# Designing a minibinder against a PqqD family protein

The target was a PqqD family protein of the HPr-rel-A system from Neptunomonas qingdaonensis.

Target sequence: MCLINMVDDSSSVFYSSVINMSTALVSIFDDMAVVHEPECDKVRVLSKSVVTVLDYLNRGNKAEDQMLELIGKYCLSLSVHEKNQDESKAYLQHLIEQGIIKKLHDSL

Its site comprised strand and loop residues between Ser27 and Val45, together with His94 and Gln98 on a helix. The binder was a 75-residue miniprotein, initially without a reliable placement on the target.

Starting binder: SPREEVLELARKLRMAAKKIEREAPDPKAGRRLAKMLRKLAKILEDYANGLISYEESERRQYELNIAPIDVKPIN

A model of the two together, with the target as the first chain:
């Protein structure tokens, strides 16, 4: 049976929001947002675009291609175009390093 | 300029603090959040005005339990 690898090929990397947007207190002002997590009393100042991406993640985890599309569309103003895959990847990595987005393939 | 961008962000944070105090559904939580935003604005102003270093600004933001804001360094 050679089809087991095809099922395992769906083990793409997925991403989730570290911030529980269902319980966070979000105040949006102009092009920025203040996000307050009441349980840990942590405040983040994020762009409105990042909050939009986090809202999408709050509805369900996203595969990498979906994440790059969301980041390109909302975070990078990237009708700049087509050569933005590397920029979208860099921005996604930046959000992971900021502790805002979590890569589920890295379960440690 | 990078300095002007940091000062504009601080101004926006002070405006956000006023709006939160005015409009927050929970007035106590609103006042607490507004106070934190004003402290953050002060940290950014001190950095932009050359009173503290970039590293000192980041350290003070962590003390407020705020993830440091990603601003461009000032010369």

All structures and outcomes came from prediction, and no binding was measured. Each mutant was made from, and compared with, the best design so far, called the incumbent. Replacements always refer to the binder.

## 1. Leu9Ile

Leu9Ile, in helix 1, left predicted binding essentially unchanged. Neither of these similar hydrophobic residues gave a dependable pose, and the starting design remained the incumbent.

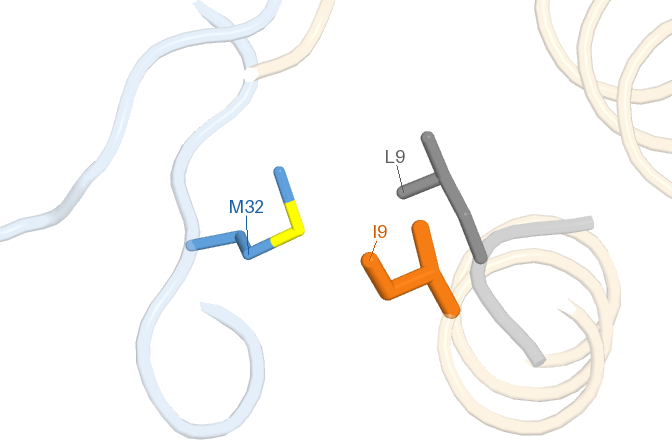
Leu9Ile near target Met32, with the old side chain gray, the new one orange and target residues blue. In every panel, a dashed line is a polar contact in that particular model; some don't hold up in repeat predictions, and the text doesn't count them.

## 2. Leu9Tyr

Leu9Tyr was predicted to weaken binding. Tyrosine is bulkier and more polar than leucine, but with both poses uncertain, no contact could explain the loss.

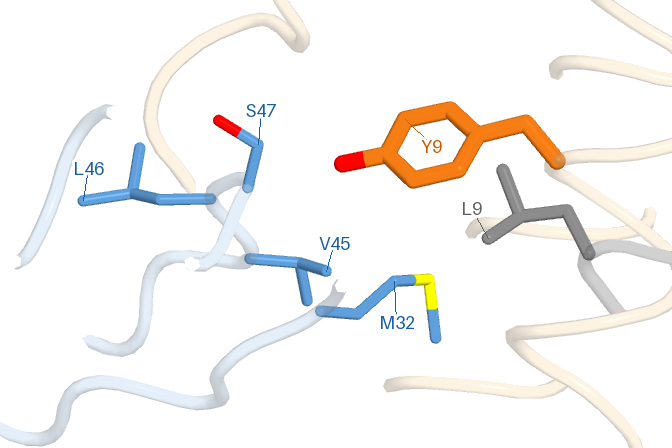
Leu9Tyr with target Met32, Val45, Leu46 and Ser47.

## 3. Met36Arg

With Met36Arg, in helix 2, the modelled interaction got much stronger. The previously unplaced binder now docked, with Arg36 forming a salt bridge to target Asp41 and a hydrogen bond to its backbone. Methionine can offer neither a charge nor a side-chain hydrogen-bond donor, so arginine probably supplied a missing anchor. This mutant became the incumbent.

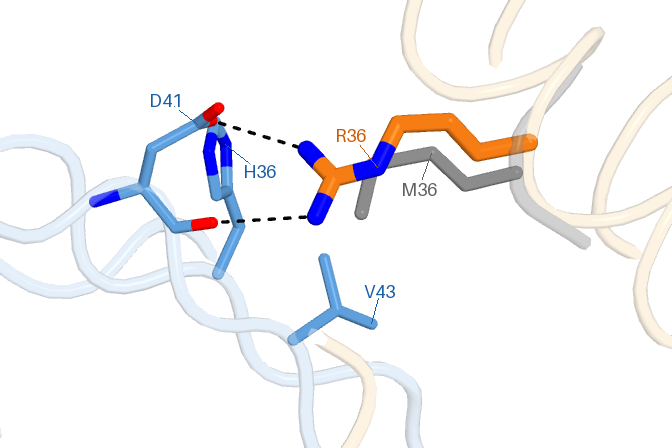
Met36Arg with target His36, Asp41 and Val43.

## 4. Tyr62Glu + Asn75Asp

Tyr62Glu + Asn75Asp was predicted to improve binding, and both replacements were kept. Neither position 62 in helix 3 nor position 75 at the C-terminus touched the target consistently, before or after. Both added negative charge, but the contacts did not explain the gain.

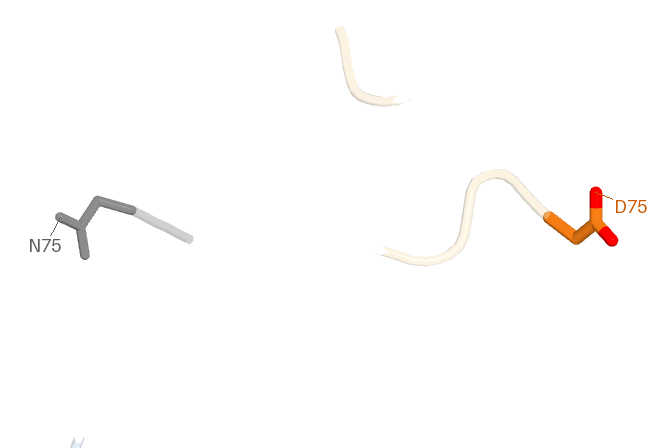
Asn75Asp, with the old binder laid onto the new pose and no target residue close enough to draw.

## 5. Leu9Ser + Leu13Ile

Leu9Ser + Leu13Ile gave a better predicted binder, which became the incumbent. Leu9 had grazed target Met32 and Val45, and Leu13 had rested against both. Afterwards, Ser9 grazed only Met32, Ile13 lay against Met32, and binder Ile20 gained contact with target Val34. Helix 1 may have settled differently, though neither replacement could be credited alone.

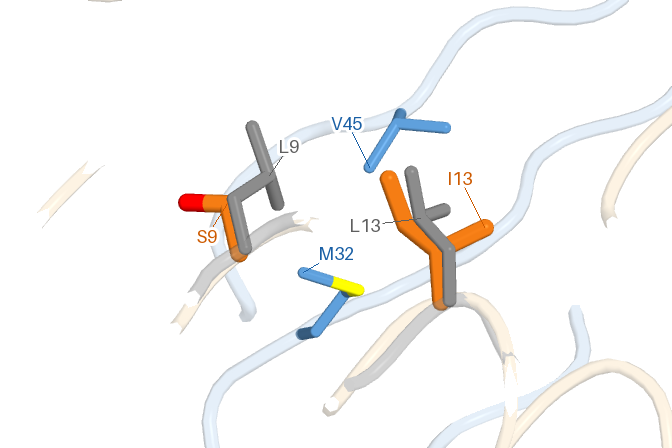
Leu13Ile and Leu9Ser with target Met32 and Val45.

## 6. Ser9Leu + Ile69Pro

Ser9Leu + Ile69Pro was predicted to impair binding. Leu9 regained a faint contact with target Val45 while still brushing Met32, and Pro69, in the C-terminal loop, lay against Val45 as isoleucine had. Proline may have constrained the loop unfavorably, but these similar contacts identified no cause.

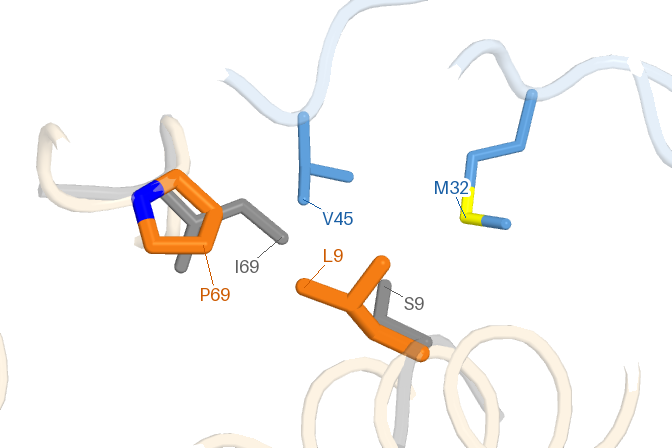
Ile69Pro and Ser9Leu with target Met32 and Val45.

## 7. Leu33Gln + Asp70Ala

Leu33Gln + Asp70Ala was predicted to diminish binding sharply, and the pose became unreliable. Leu33 in helix 2 had covered target Val43, while Asp70 in the loop had hydrogen-bonded to target His94 and leaned on both His94 and Gln98. Glutamine is a poor partner for valine, and alanine's side chain cannot hydrogen-bond, so either replacement could have been responsible.

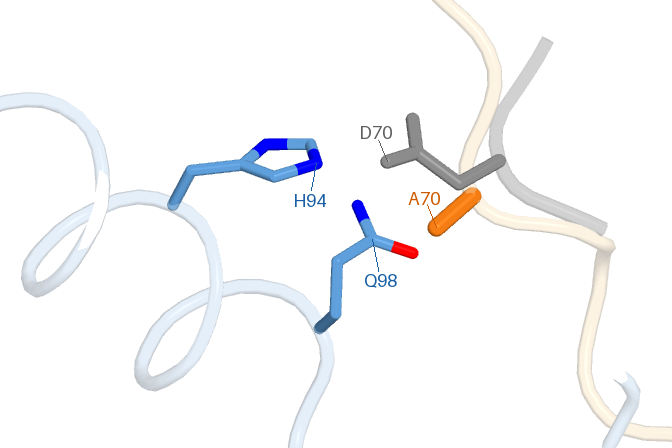
Asp70Ala with target His94 and Gln98.

## 8. Ser9Leu + Lys19Ile

Ser9Leu + Lys19Ile produced a much poorer predicted binder. Position 9 still only skimmed target Met32. Further along helix 1, Lys19 had hydrogen-bonded to the backbone of target Ile28, whereas Ile19 merely brushed Phe29. Losing that bond was a plausible cause, although the replacement was not tested alone.

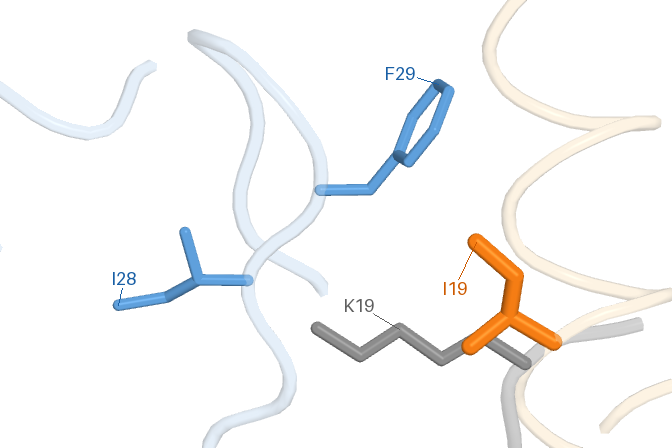
Lys19Ile with target Ile28 and Phe29.

## 9. Lys12Asp

After Lys12Asp, in helix 1, the modelled interaction got far weaker. Lysine had laid its hydrocarbon stem against target Phe29 and Met32 and formed salt bridges with Asp30 and Asp31. Aspartate retained only the Met32 contact. The acidic target loop apparently favored a long, positive side chain over a short, negative one.

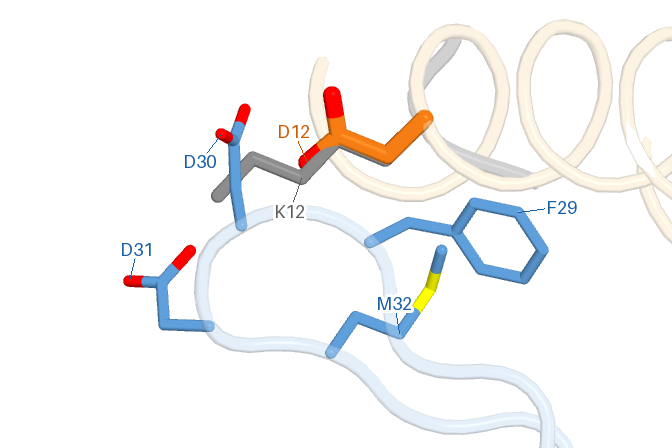
Lys12Asp with target Phe29, Asp30, Asp31 and Met32.

## 10. Ser9Leu + Lys12Asp

Ser9Leu + Lys12Asp was predicted to weaken binding, though less severely than Lys12Asp alone. Asp12 again kept only target Met32, which Leu9 grazed as serine had. Binder Ala16 gained contact with target Phe29, while Ile13 lost Met32. This rearrangement may have softened the loss, and it cautioned against regarding Leu9 as harmful in itself.

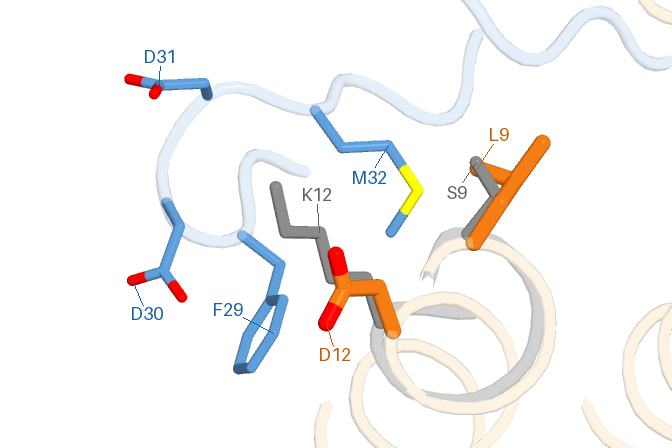
Lys12Asp and Ser9Leu with target Phe29, Asp30, Asp31 and Met32.

## 11. Leu40Arg + Asp70Trp

Leu40Arg + Asp70Trp was predicted to impair binding severely, leaving no trustworthy pose. Leu40 in helix 2 had lightly touched target Val45, an unpromising neighbor for a charge. Tryptophan put a bulky ring where aspartate had bonded to target His94. The two effects could not be separated.

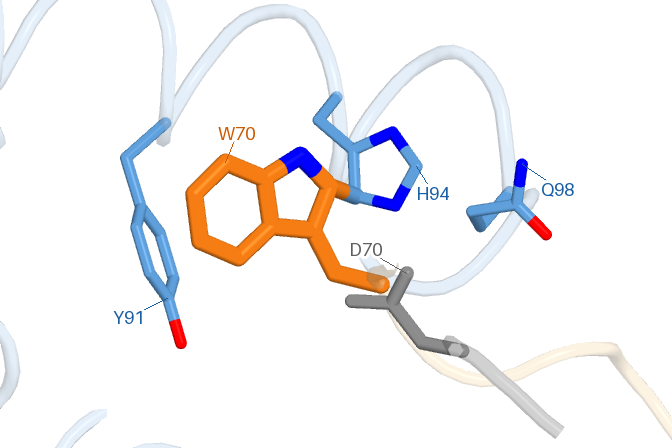
Asp70Trp with target Tyr91, His94 and Gln98.

## 12. Leu40Phe + Asp70Glu

Leu40Phe + Asp70Glu was also a far poorer predicted binder. Phe40 met target Val45 more fully than leucine had, and Glu70 kept the contact and hydrogen bond with His94 but lost Gln98. Either larger side chain might have disturbed the fit. Preserving charge and adding hydrophobic contact did not suffice.

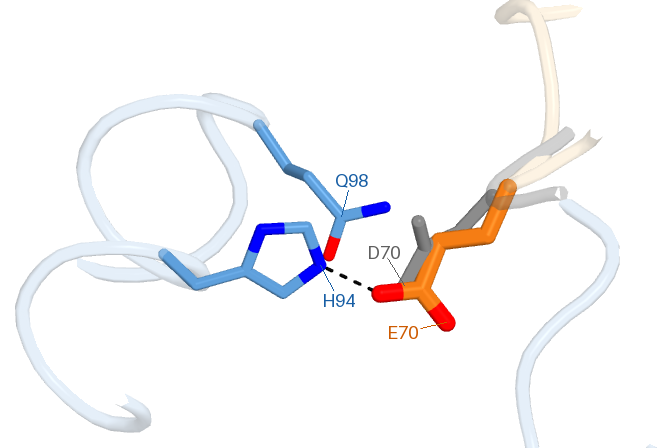
Asp70Glu with target His94 and Gln98.

## 13. Met15Arg + Ala67Glu

Met15Arg + Ala67Glu made the modelled interaction much weaker. In helix 1, position 15 exchanged its contact with target Phe29 for a salt bridge to Asp30, and binder Ala16 now met Phe29. In the loop, Glu67 kept alanine's backbone hydrogen bond with target Val43, adding a salt bridge to Lys42 and contact with Arg44. Exposed salt bridges often yield little, and these may not have repaid the loss of methionine against the aromatic ring.

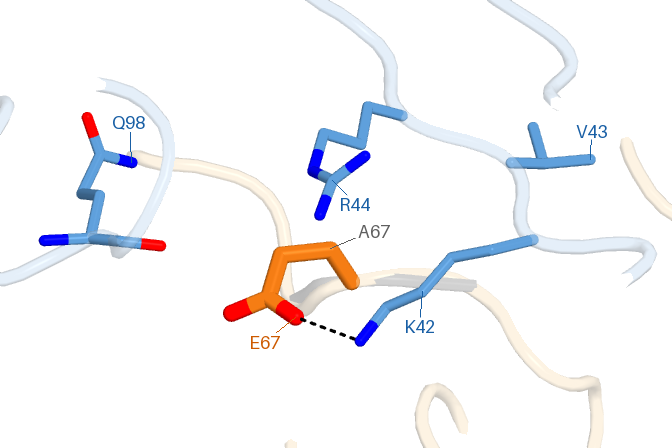
Ala67Glu with target Lys42, Val43, Arg44 and Gln98.

## 14. Asp75Asn

Asp75Asn was predicted to diminish binding. Neither residue made a lasting target contact, so the mechanism remained unclear. Because this reversed one replacement from mutant 4, it suggested that Asp75 had contributed to that gain, while leaving the role of Glu62 open.

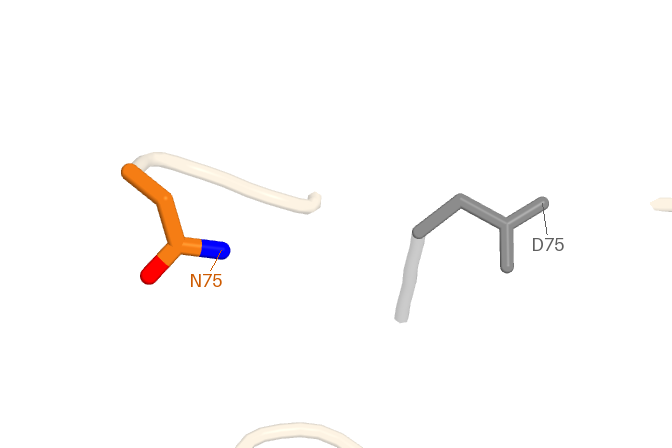
Asp75Asn, with the old binder laid onto the new pose and no target residue near enough to draw.

## 15. Leu37Phe + Asn65Glu

Leu37Phe + Asn65Glu was predicted to weaken binding greatly, and the docking became uncertain. Leu37 in helix 2 had sat against target Val34. Asn65 in the loop had hydrogen-bonded to the backbones of target Cys40 and Asp41, rested on Lys42, and paired its own backbone with that of Val43. Glutamate lacks asparagine's side-chain donor and might have been repelled by Asp41, while phenylalanine might have crowded Val34.

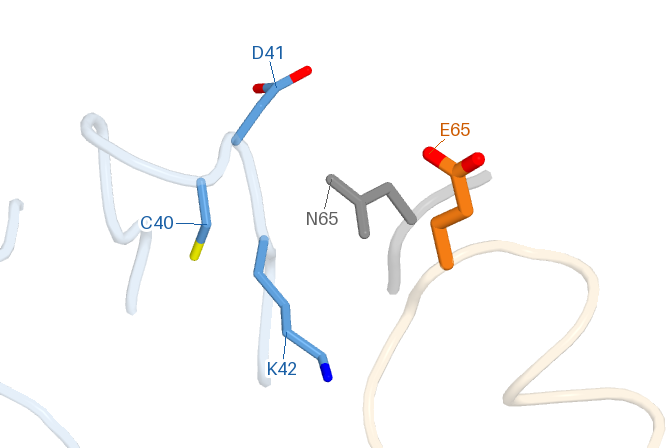
Asn65Glu with target Cys40, Asp41 and Lys42.

## 16. Lys12Ala + Leu37Gln

With Lys12Ala + Leu37Gln, the modelled interaction got far weaker and the binder lost its defined placement. Alanine removed the charge that had engaged target Asp30 and Asp31 and the stem that had covered Phe29 and Met32. Glutamine made the partner of target Val34 polar. The result agreed with mutant 9 on lysine's value but did not isolate position 37.

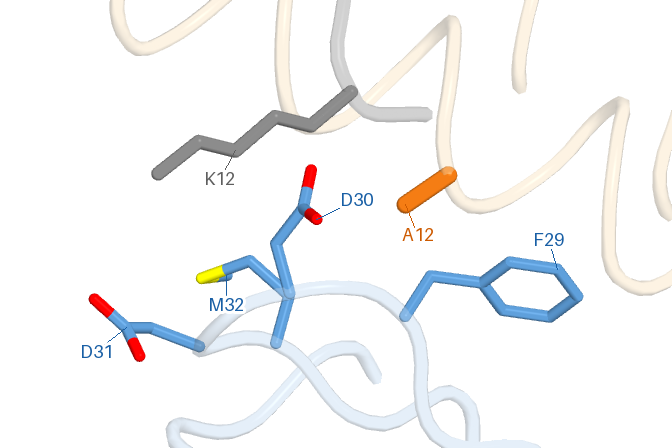
Lys12Ala with target Phe29, Asp30, Asp31 and Met32.

## The resulting design

The overall best was mutant 5, carrying Leu9Ser + Leu13Ile + Met36Arg + Tyr62Glu + Asn75Asp. It was a far better predicted binder than the starting design, with a confidently modelled interface.

Final binder: SPREEVLESARKIRMAAKKIEREAPDPKAGRRLAKRLRKLAKILEDYANGLISYEESERRQEELNIAPIDVKPID

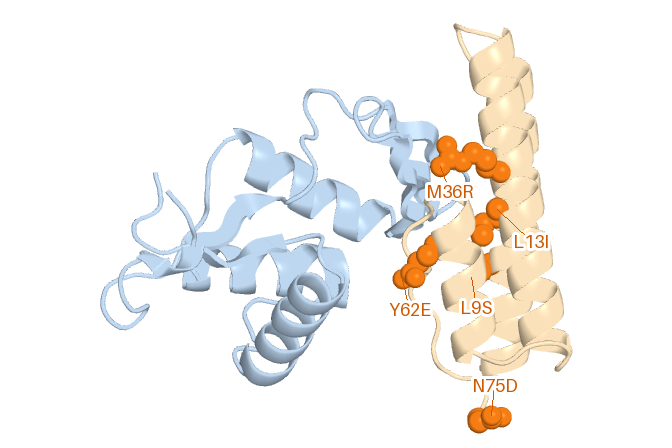
The final complex, with the target pale blue, the binder pale orange and side chains that differ from the start as orange spheres.

## What the predictions favored against this target

The clearest preferences, each supported by a single replacement, were for long, positive side chains facing target aspartates: Arg36 at Asp41, and Lys12 at Asp30 and Asp31. Asp75 was also preferred to asparagine, despite lying outside the interface.

The remaining guidance rested on contacts and paired replacements. Aliphatic binder residues covered the target's hydrophobic strands, with Ile13 on Met32, Met15 on Phe29, Ile20 and Leu37 on Val34, Leu33 and Ile66 on Val43, and Ile69 on Val45. The side chains of binder Lys19 and Asn65 bonded to exposed target backbone, the main chain at positions 65 and 67 paired with target Val43, and the short, acidic Asp70 fitted against target His94 and Gln98.

The predictions argued against a negative charge at position 12 and, less conclusively, against removing the donors at 19 and 65, resizing Asp70, or placing polar or bulkier residues against the target's valines. Additional salt bridges or closer hydrophobic contact did not by themselves ensure a better predicted binder.